Mutations in a minibinder against D,D-heptose 1,7-bisphosphate phosphatase

A tyrosine on a loop, next to a histidine, marked one side of the site on the target, D,D-heptose 1,7-bisphosphate phosphatase from Methylobacterium. Nearby lay several arginines and a proline-glutamine loop. Nothing was measured in a laboratory, and all structures and outcomes were computed predictions.

Target sequence: MTVRAEAGPPVAGPLVFLDRDGTLIVERHYLGDPAGVTLEDGVAEGLHHLRGARARIAVVTNQSGIARGYFTPAAVAAVHAEVDRQLAREGLHLDGWYLCPHGPQDGCRCRKPAPGLVEAACRDLACDPAGCFVIGDKSSDVDLATRVGGTGILVSRAPEAARSGSLAVPSFRDAARTVTRLWRERQRASDDVGRVCA

Starting binder sequence, the initial running best: SDEEHKKIVKETLEEILSQFKSGKINLIQLDKLFDSLADIVLSNLSEEVQEYFKKELKKVEAEAKKHQKFKEKYFGIN

Folding the sequences together gives this model.
């Protein structure tokens, strides 16, 4: 009789939340027209890298332009559909879009750094946000990560000027590499799961 | 301190509004600055300063909307 170590459930890759503007796509300040969608440099490469690590990837974005009347929710959905289309041409997909439609004075639970968008995504994905990664270009993204028990990675053109103690990198490509490095280090520290020890 | 941070928040909002009313910045730039300040305040400062900020922002936004409606009435700016 052969004793087999049960293969544990497949260890899912990192759970990653992305900001949209200035991180995934070029910042256009209240973008309501799909024609303005341009992926940030290094995004396709970075997303392929994350997918190679089996990441689950959701976008969490503050869209105060809805509350301010610059565009409708339908216009934002059209922008997101165009992002999905451009990513699909690269063989990429996102696991979901989560947006806050409120202004900063509205007292909602969803405007970052409040955790509501991450909570909604985690309900849909049936996962725990603890140990997630948040990639964004604003302090609200880093603080969001802290509030949900994850790690924030700031994309900044001047990463040496970032707040002390934060992980700051110059590009989305570098952020993706940082996520996978930290995730793999975590997995190596835990790789005893499923081994038969002598 | 919270009181020093509240003073800085109020002065910053008033300066942004002043630049908008003088025409140095447009409505989109105004709202971008409000969102940027909000990201800083809501991420880095105490709950008391955050609540103060929200109250002051409502006042400043109301004044900016009043000024924008005046411009639209007399100058046809949409």
């Amino acid at each position: 009789m052969t004793v087999r170590a049960e293969a544990g459930p497949p260890v899912a890759g990192p759970l990653v939340f992305l900001d949209r503007d200035g991180t995934l796509i070029v910042e256009r300040h209240y973008l309501g027209d799909p024609a303005g969608v341009t992926l940030e440099d290094g995004v396709a490469e970075g997303l392929h890298h994350l997918r190679g690590a089996r990441a689950r990837i959701a976008v969490v974005t503050n869209q105060s332009g809805i509350a301010r009347g610059y565009f409708t929710p339908a216009a934002v959905a059209a922008v997101h559909a165009e992002v999905d289309r451009q990513l699909a041409r690269e063989g990429l997909h996102l696991d979901g879009w989560y947006l806050c439609p409120h202004g900063p004075q509205d007292g909602c639970r969803c405007r970052k750094p409040a955790p509501g968008l991450v909570e909604a995504a985690c309900r849909d994905l049936a996962c725990d946000p603890a140990g997630c990664f948040v990639i964004g270009d604003k302090s609200s993204d880093v603080d969001l990560a802290t509030r949900v028990g994850g790690t924030g990675i700031l994309v900044s053109r001047a990463p040496e000027a970032a707040r002390s103690g934060s992980l700051a990198v110059p590009s989305f490509r570098d952020a993706a590499r940082t996520v996978t490095r930290l995730w793999r280090e975590r997995q190596r520290a835990s790789d005893d799961v499923g081994r038969v020890c002598a | 301190s919270d009181e020093e941070h509240k003073k800085i928040v109020k002065e910053t909002l008033e300066e942004i509004l002043s630049q908008f009313k003088s025409g140095k910045i447009n409505l989109i730039q105004l709202d971008k600055l409000f969102d940027s300040l909000a990201d800083i305040v809501l991420s880095n400062l105490s709950e008391e300063v955050q609540e103060y900020f929200k109250k002051e922002l409502k006042k400043v936004e109301a004044e900016a909307k009043k000024h924008q409606k005046f411009k639209e009435k007399y100058f046809g700016i949409n």

The binder faced the target with its second helix, including positions 27 to 44, and its third, including positions 50 to 75.

The first mutant combined F to K at position 34, D to S at 35, L to I at 42 and K to S at 54. The aspartate had hydrogen-bonded to target Y30 and S64 and formed salt bridges with R68 and R111. The phenylalanine had grazed target R68, the leucine had a backbone hydrogen bond with R147, and the lysine lay against Q105. With these mutations, the predicted hold on the target loosened sharply. No reliable pose emerged. Losing the aspartate's charge was a plausible cause, though not an isolated one.

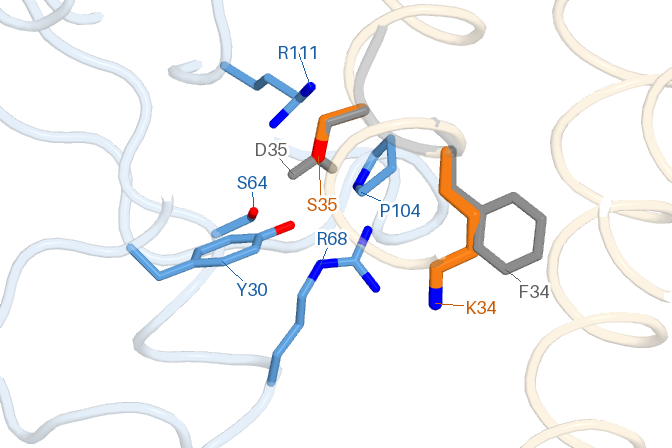
D to S at 35 and F to K at 34, overlaid on the earlier pose near target Y30, S64, R68 and R111, with old side chains gray, new ones orange and target residues blue. In every panel, a dashed line is a polar contact in that particular model; some don't hold up in repeat predictions, and the text doesn't count them.

The next paired D to M at position 31 with D to E at 35. Binder D31 had nestled among target Y30, R68 and Y70, hydrogen-bonding to both tyrosines and pairing with the arginine, which D35 also engaged. Predicted binding strength was far lower than for the running best. The binder could not be placed confidently, perhaps because both acidic partners of R68 had been disturbed.

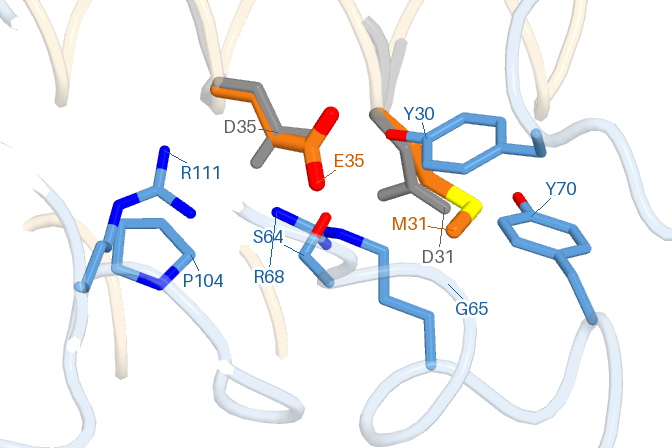
D to M at 31 and D to E at 35, overlaid on the earlier pose near target Y30, R68 and Y70.

L to V at position 57 shortened a side chain that rested on target P104 and Q105. Given this mutation, the variant was expected to fall short of the running best in binding. Its pose was uncertain, and valine may have been too short to cover the proline.

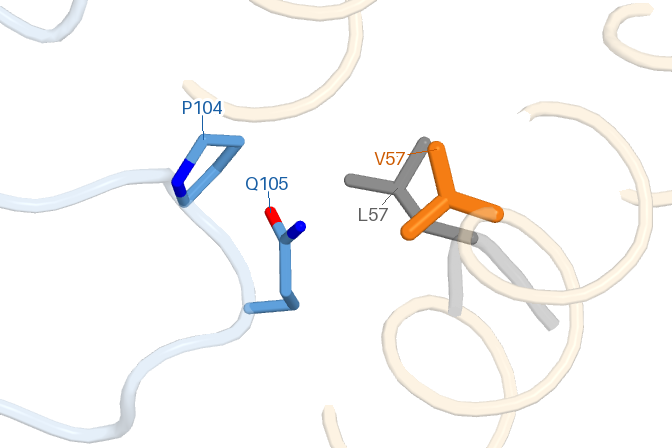
L to V at 57, beside target P104 and Q105.

K to A at position 32 removed a lysine that packed against and hydrogen-bonded to target H29, with a backbone hydrogen bond to Y30. The modelled hold tightened, and this mutant became the running best. Only the backbone bond remained. The lysine had perhaps cost more, as a flexible positive group near an arginine-rich surface, than its contacts returned.

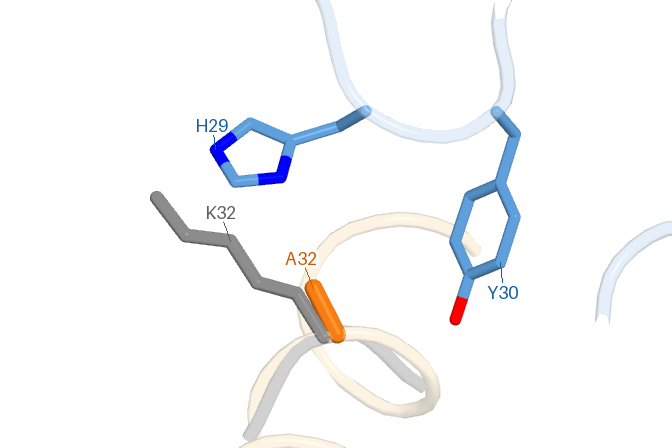
K to A at 32, beside target H29 and Y30.

K to R at position 54 replaced the lysine lying against target Q105. Computed binding strength rose above that of the running best, and the mutation was carried forward. Arginine touched target G107 as well as Q105, suggesting that its broad, flat tip covered more of the loop.

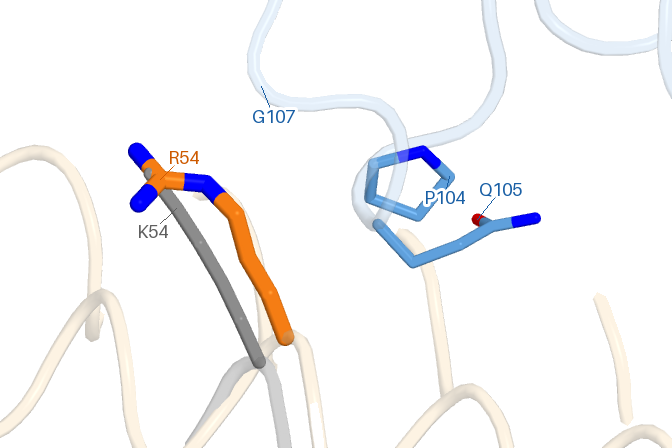
K to R at 54, beside target Q105 and G107.

L to M at position 27 altered a residue that only brushed target Y70. The variant was expected to roughly equal the running best in binding and was not kept. Methionine made the same marginal contact.

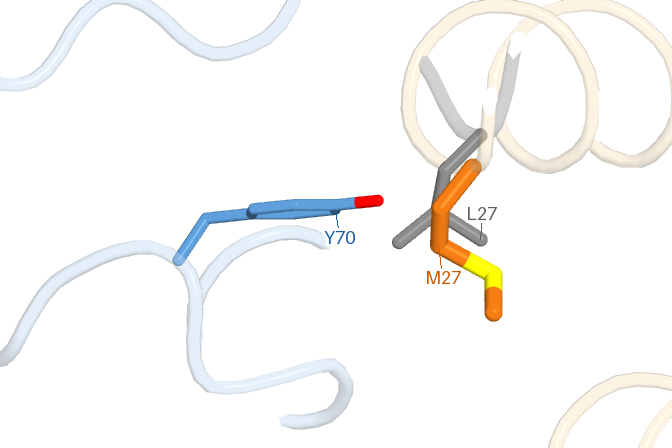
L to M at 27, near target Y70.

S to N at position 43 enlarged a serine that sat against target S139 and D143 and hydrogen-bonded to the backbone of S140. The predicted hold loosened greatly. Asparagine touched only D143, and binder R54 lost contact with target Q105. The larger side chain probably did not fit and shifted the binder.

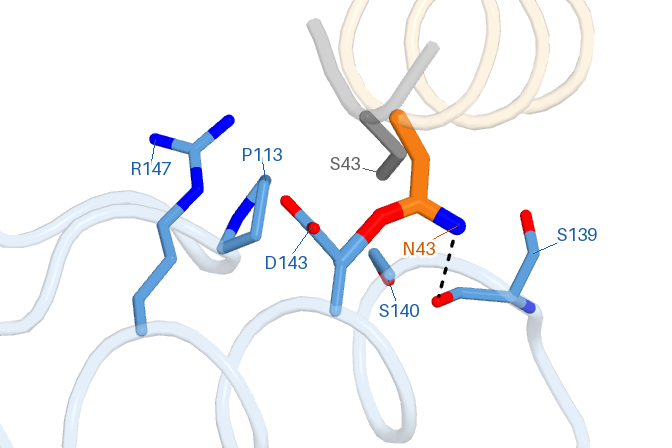
S to N at 43, among target S139, S140 and D143.

D to R at position 39 reversed the charge of a residue that formed a salt bridge with target R111 and touched S140. Modelled binding strength fell far below that of the running best. No dependable pose was found, consistent with repulsion from R111 and nearby K112 and K138.

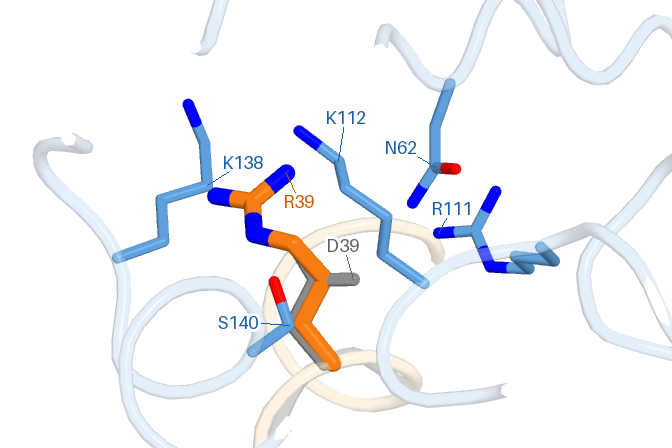
D to R at 39, overlaid on the earlier pose near target R111, K112 and K138.

A to I at position 32 came with E to M at 61. The alanine had offered only its backbone bond with target Y30, while the glutamate had paired with R68 and hydrogen-bonded to Q105. This variant was expected to surpass the running best in binding, and it took its place. Isoleucine kept the backbone bond and packed against H29 and Y30, and methionine lay on Q105. Nonpolar contact apparently outweighed the lost salt bridge, although neither mutation could be credited alone.

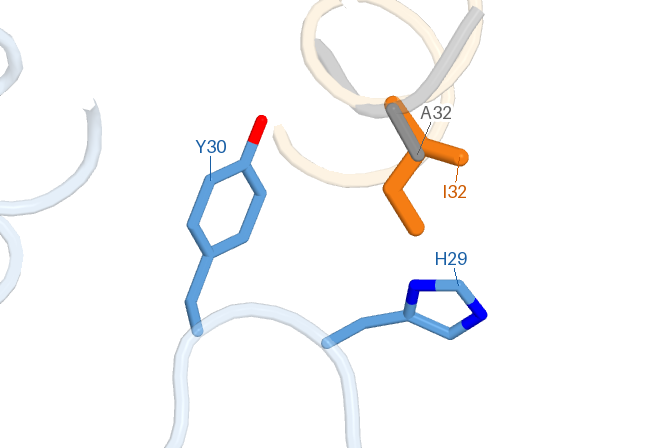
A to I at 32, beside target H29 and Y30.

S to N at position 43 then accompanied R to F at 54. The serine had fitted against target S139, S140 and D143, and the arginine against Q105 and G107. The computed hold became much looser, with no trustworthy pose. Asparagine had already been costly alone, so the effect of phenylalanine remained unknown.

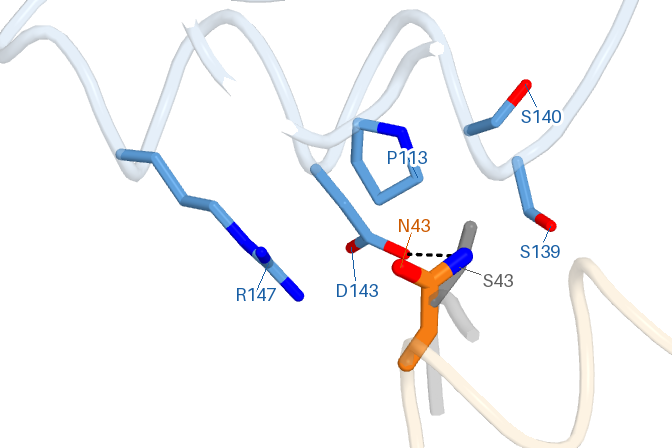
S to N at 43, with target S139, S140, D143 and R147.

I to K at position 28 replaced a nonpolar residue packed against target Y30 and Y70. Predicted binding strength was lower than for the running best. Lysine lay along H29 and Y30 and hydrogen-bonded to the H29 backbone, but left Y70. In this background, the new bond seemingly did not repay the lost packing.

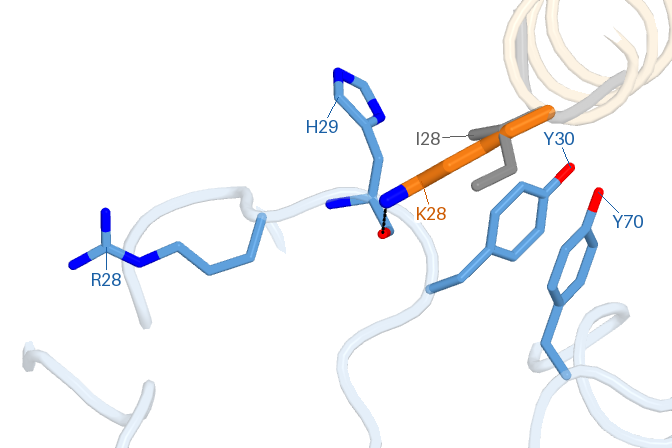
I to K at 28, with target H29, Y30 and Y70.

Another mutant carried D to N at position 35, Q to M at 50, L to E at 57 and M to F at 61. The aspartate had engaged target Y30, S64, R68 and R111, the glutamine had skimmed R147, the leucine had covered P104 and Q105, and the methionine had touched Q105. The variant was expected to fall far short of the running best in binding. Its placement was unresolved. Neutralizing position 35 and putting a charge against the proline were both possible causes.

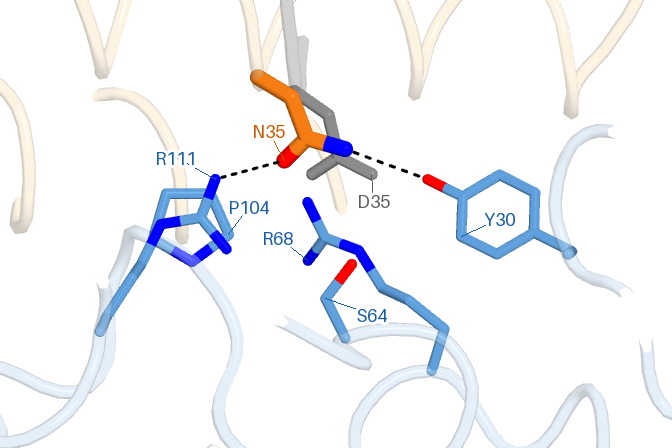
D to N at 35, near target Y30, S64, R68 and R111.

K to L at position 10, in the first helix, and K to E at 69 changed residues with no persistent target contact. The predicted hold was essentially unchanged, and the running best stayed. Neither replacement engaged the target.

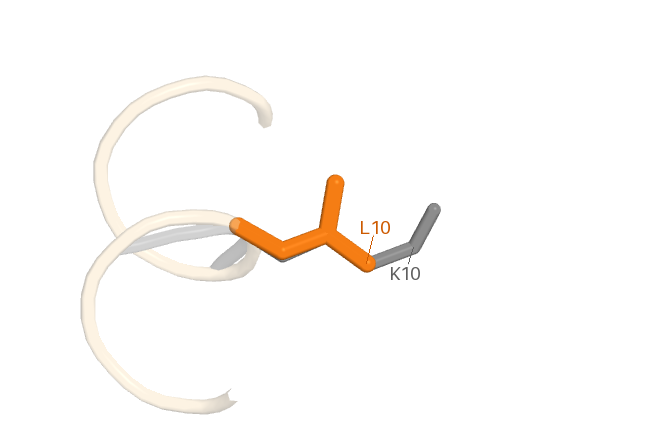
K to L at 10, with no target residue close enough to draw.

L to K at position 27 was combined with F to K at 75. The leucine had grazed target Y70, and the phenylalanine had no lasting contact. Computed binding strength was about level with the running best, which was retained. Both lysines stayed just as peripheral.

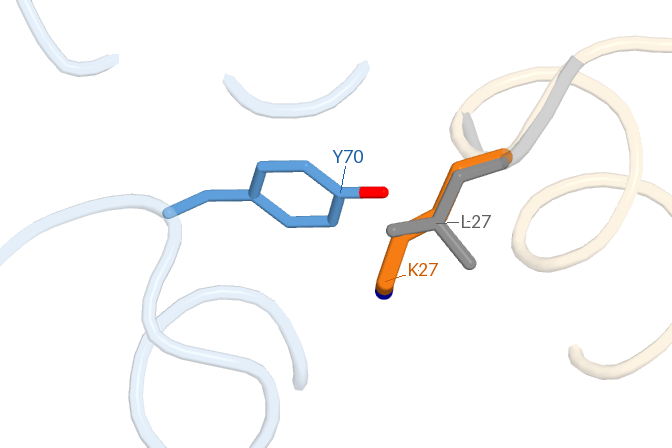
L to K at 27, near target Y70.

The third helix next received R to Q at position 54, L to W at 57, K to V at 58 and M to N at 61. All the original residues had touched target Q105, with the arginine also reaching G107 and the leucine P104. This variant was expected to bind far more weakly than the running best. Glutamine hydrogen-bonded to the P104 backbone, and tryptophan and valine kept their predecessors' contacts, but asparagine made no steady contact. Binder I32 also lost its backbone bond with target Y30, suggesting that the reshaped face had displaced the binder.

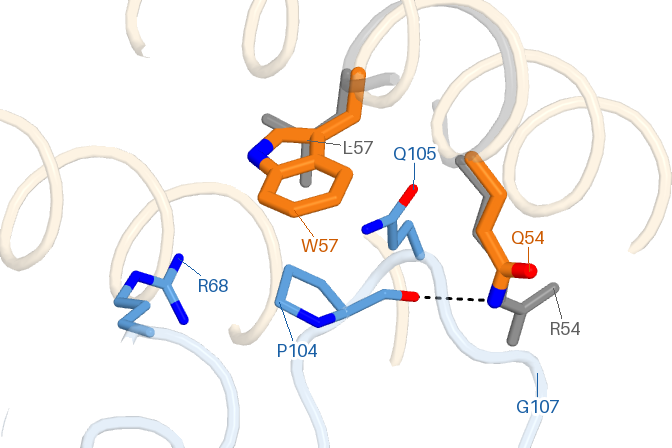
R to Q at 54 and L to W at 57, beside target P104, Q105 and G107.

D to I at position 35 removed the carboxylate that engaged target Y30, S64, R68 and R111. The modelled hold loosened drastically, and no credible pose remained. Isoleucine could supply neither the charge nor the side-chain hydrogen bonds, which likely explained the loss.

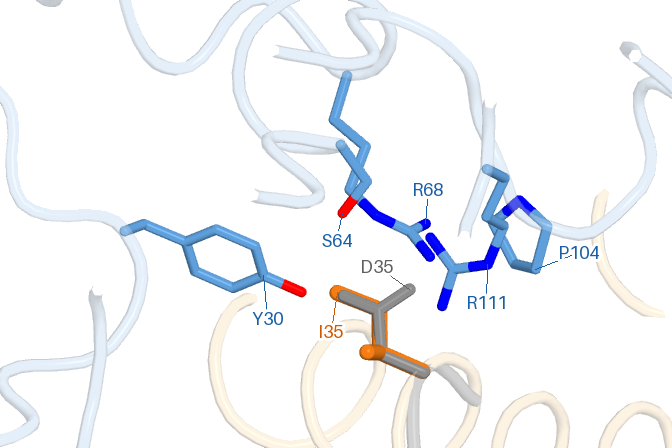
D to I at 35, overlaid on the earlier pose near target Y30, S64, R68 and R111.

I to K at position 28 returned alongside L to D at 42, S to A at 43 and N to S at 44. The isoleucine had packed on target Y30 and Y70, the leucine had its backbone bond with R147, the serine had met S139, S140 and D143, and the asparagine had brushed S139 and R163. Predicted binding strength was higher, and this mutant became the running best. Lysine again lay along H29 and Y30, aspartate kept the R147 bond and added contact with P113, alanine packed against S139, S140 and D143, and the new serine had no steady partner. Since the lysine had been unfavorable alone, the gain probably arose at positions 42 to 44, perhaps from a snugger fit and an added negative charge.

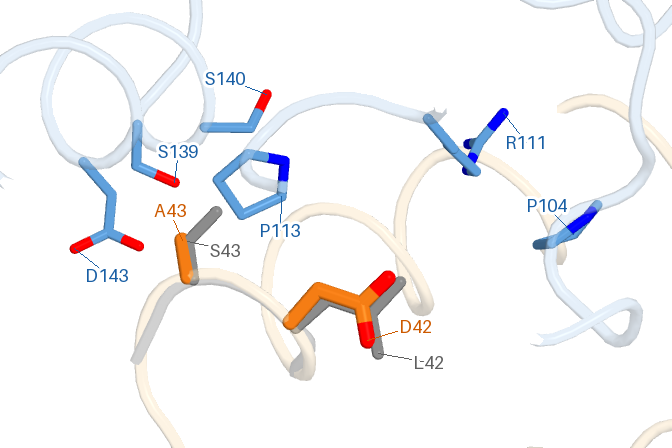
S to A at 43 and L to D at 42, near target P113, S139, S140 and D143.

D to E at position 35 lengthened an aspartate that now bonded to target Y30, S64 and R68. The variant was expected to fall short of the running best in binding. Glutamate kept S64 and R68 and reached R111, but lost Y30, as did binder I32. The longer side chain probably pushed the helix away from the tyrosine.

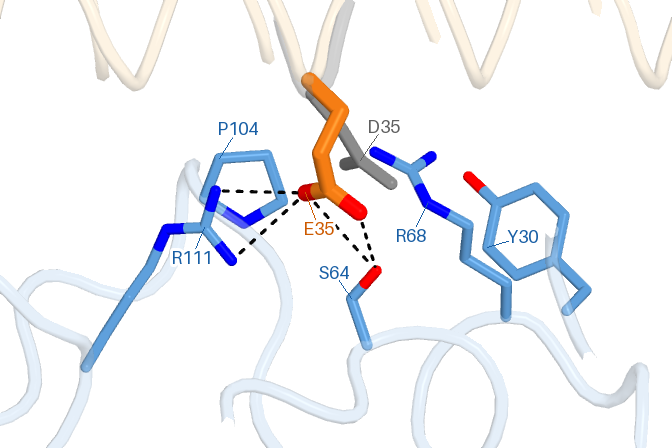
D to E at 35, among target Y30, S64, R68 and R111.

The overall best design therefore carried K28, I32, D42, A43, S44, R54 and M61. Its interface was modelled with confidence, and it was predicted to bind far better than the starting design.

Final binder sequence: SDEEHKKIVKETLEEILSQFKSGKINLKQLDILFDSLADIVDASLSEEVQEYFRKELKKVMAEAKKHQKFKEKYFGIN

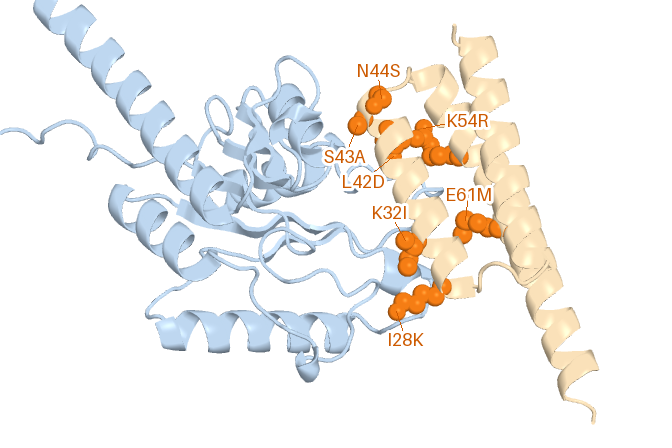
The whole final complex, with the target pale blue, the binder pale orange and side chains that differ from the start as orange spheres.

Taken together, the predictions favored an acidic second helix facing the target's arginines. They preferred aspartate at position 35, against target Y30, S64 and R68, where even glutamate fell short, and supported keeping it at 39, against R111. Aspartate at 31 was also well connected, though never mutated alone. They favored alanine or isoleucine over lysine at 32, and a small residue at 43, against target S139, S140 and D143. Along the target loop from P104 to G107, the favored set was arginine at 54, leucine at 57 and methionine at 61, the last supported only jointly with isoleucine at 32. Positions 10, 27, 69 and 75 tolerated the changes tried. The changes to avoid, on these predictions, were a neutral or longer side chain at 35, a positive charge at 39, added bulk at 43, a shorter side chain at 57 and lysine at 28 on its own.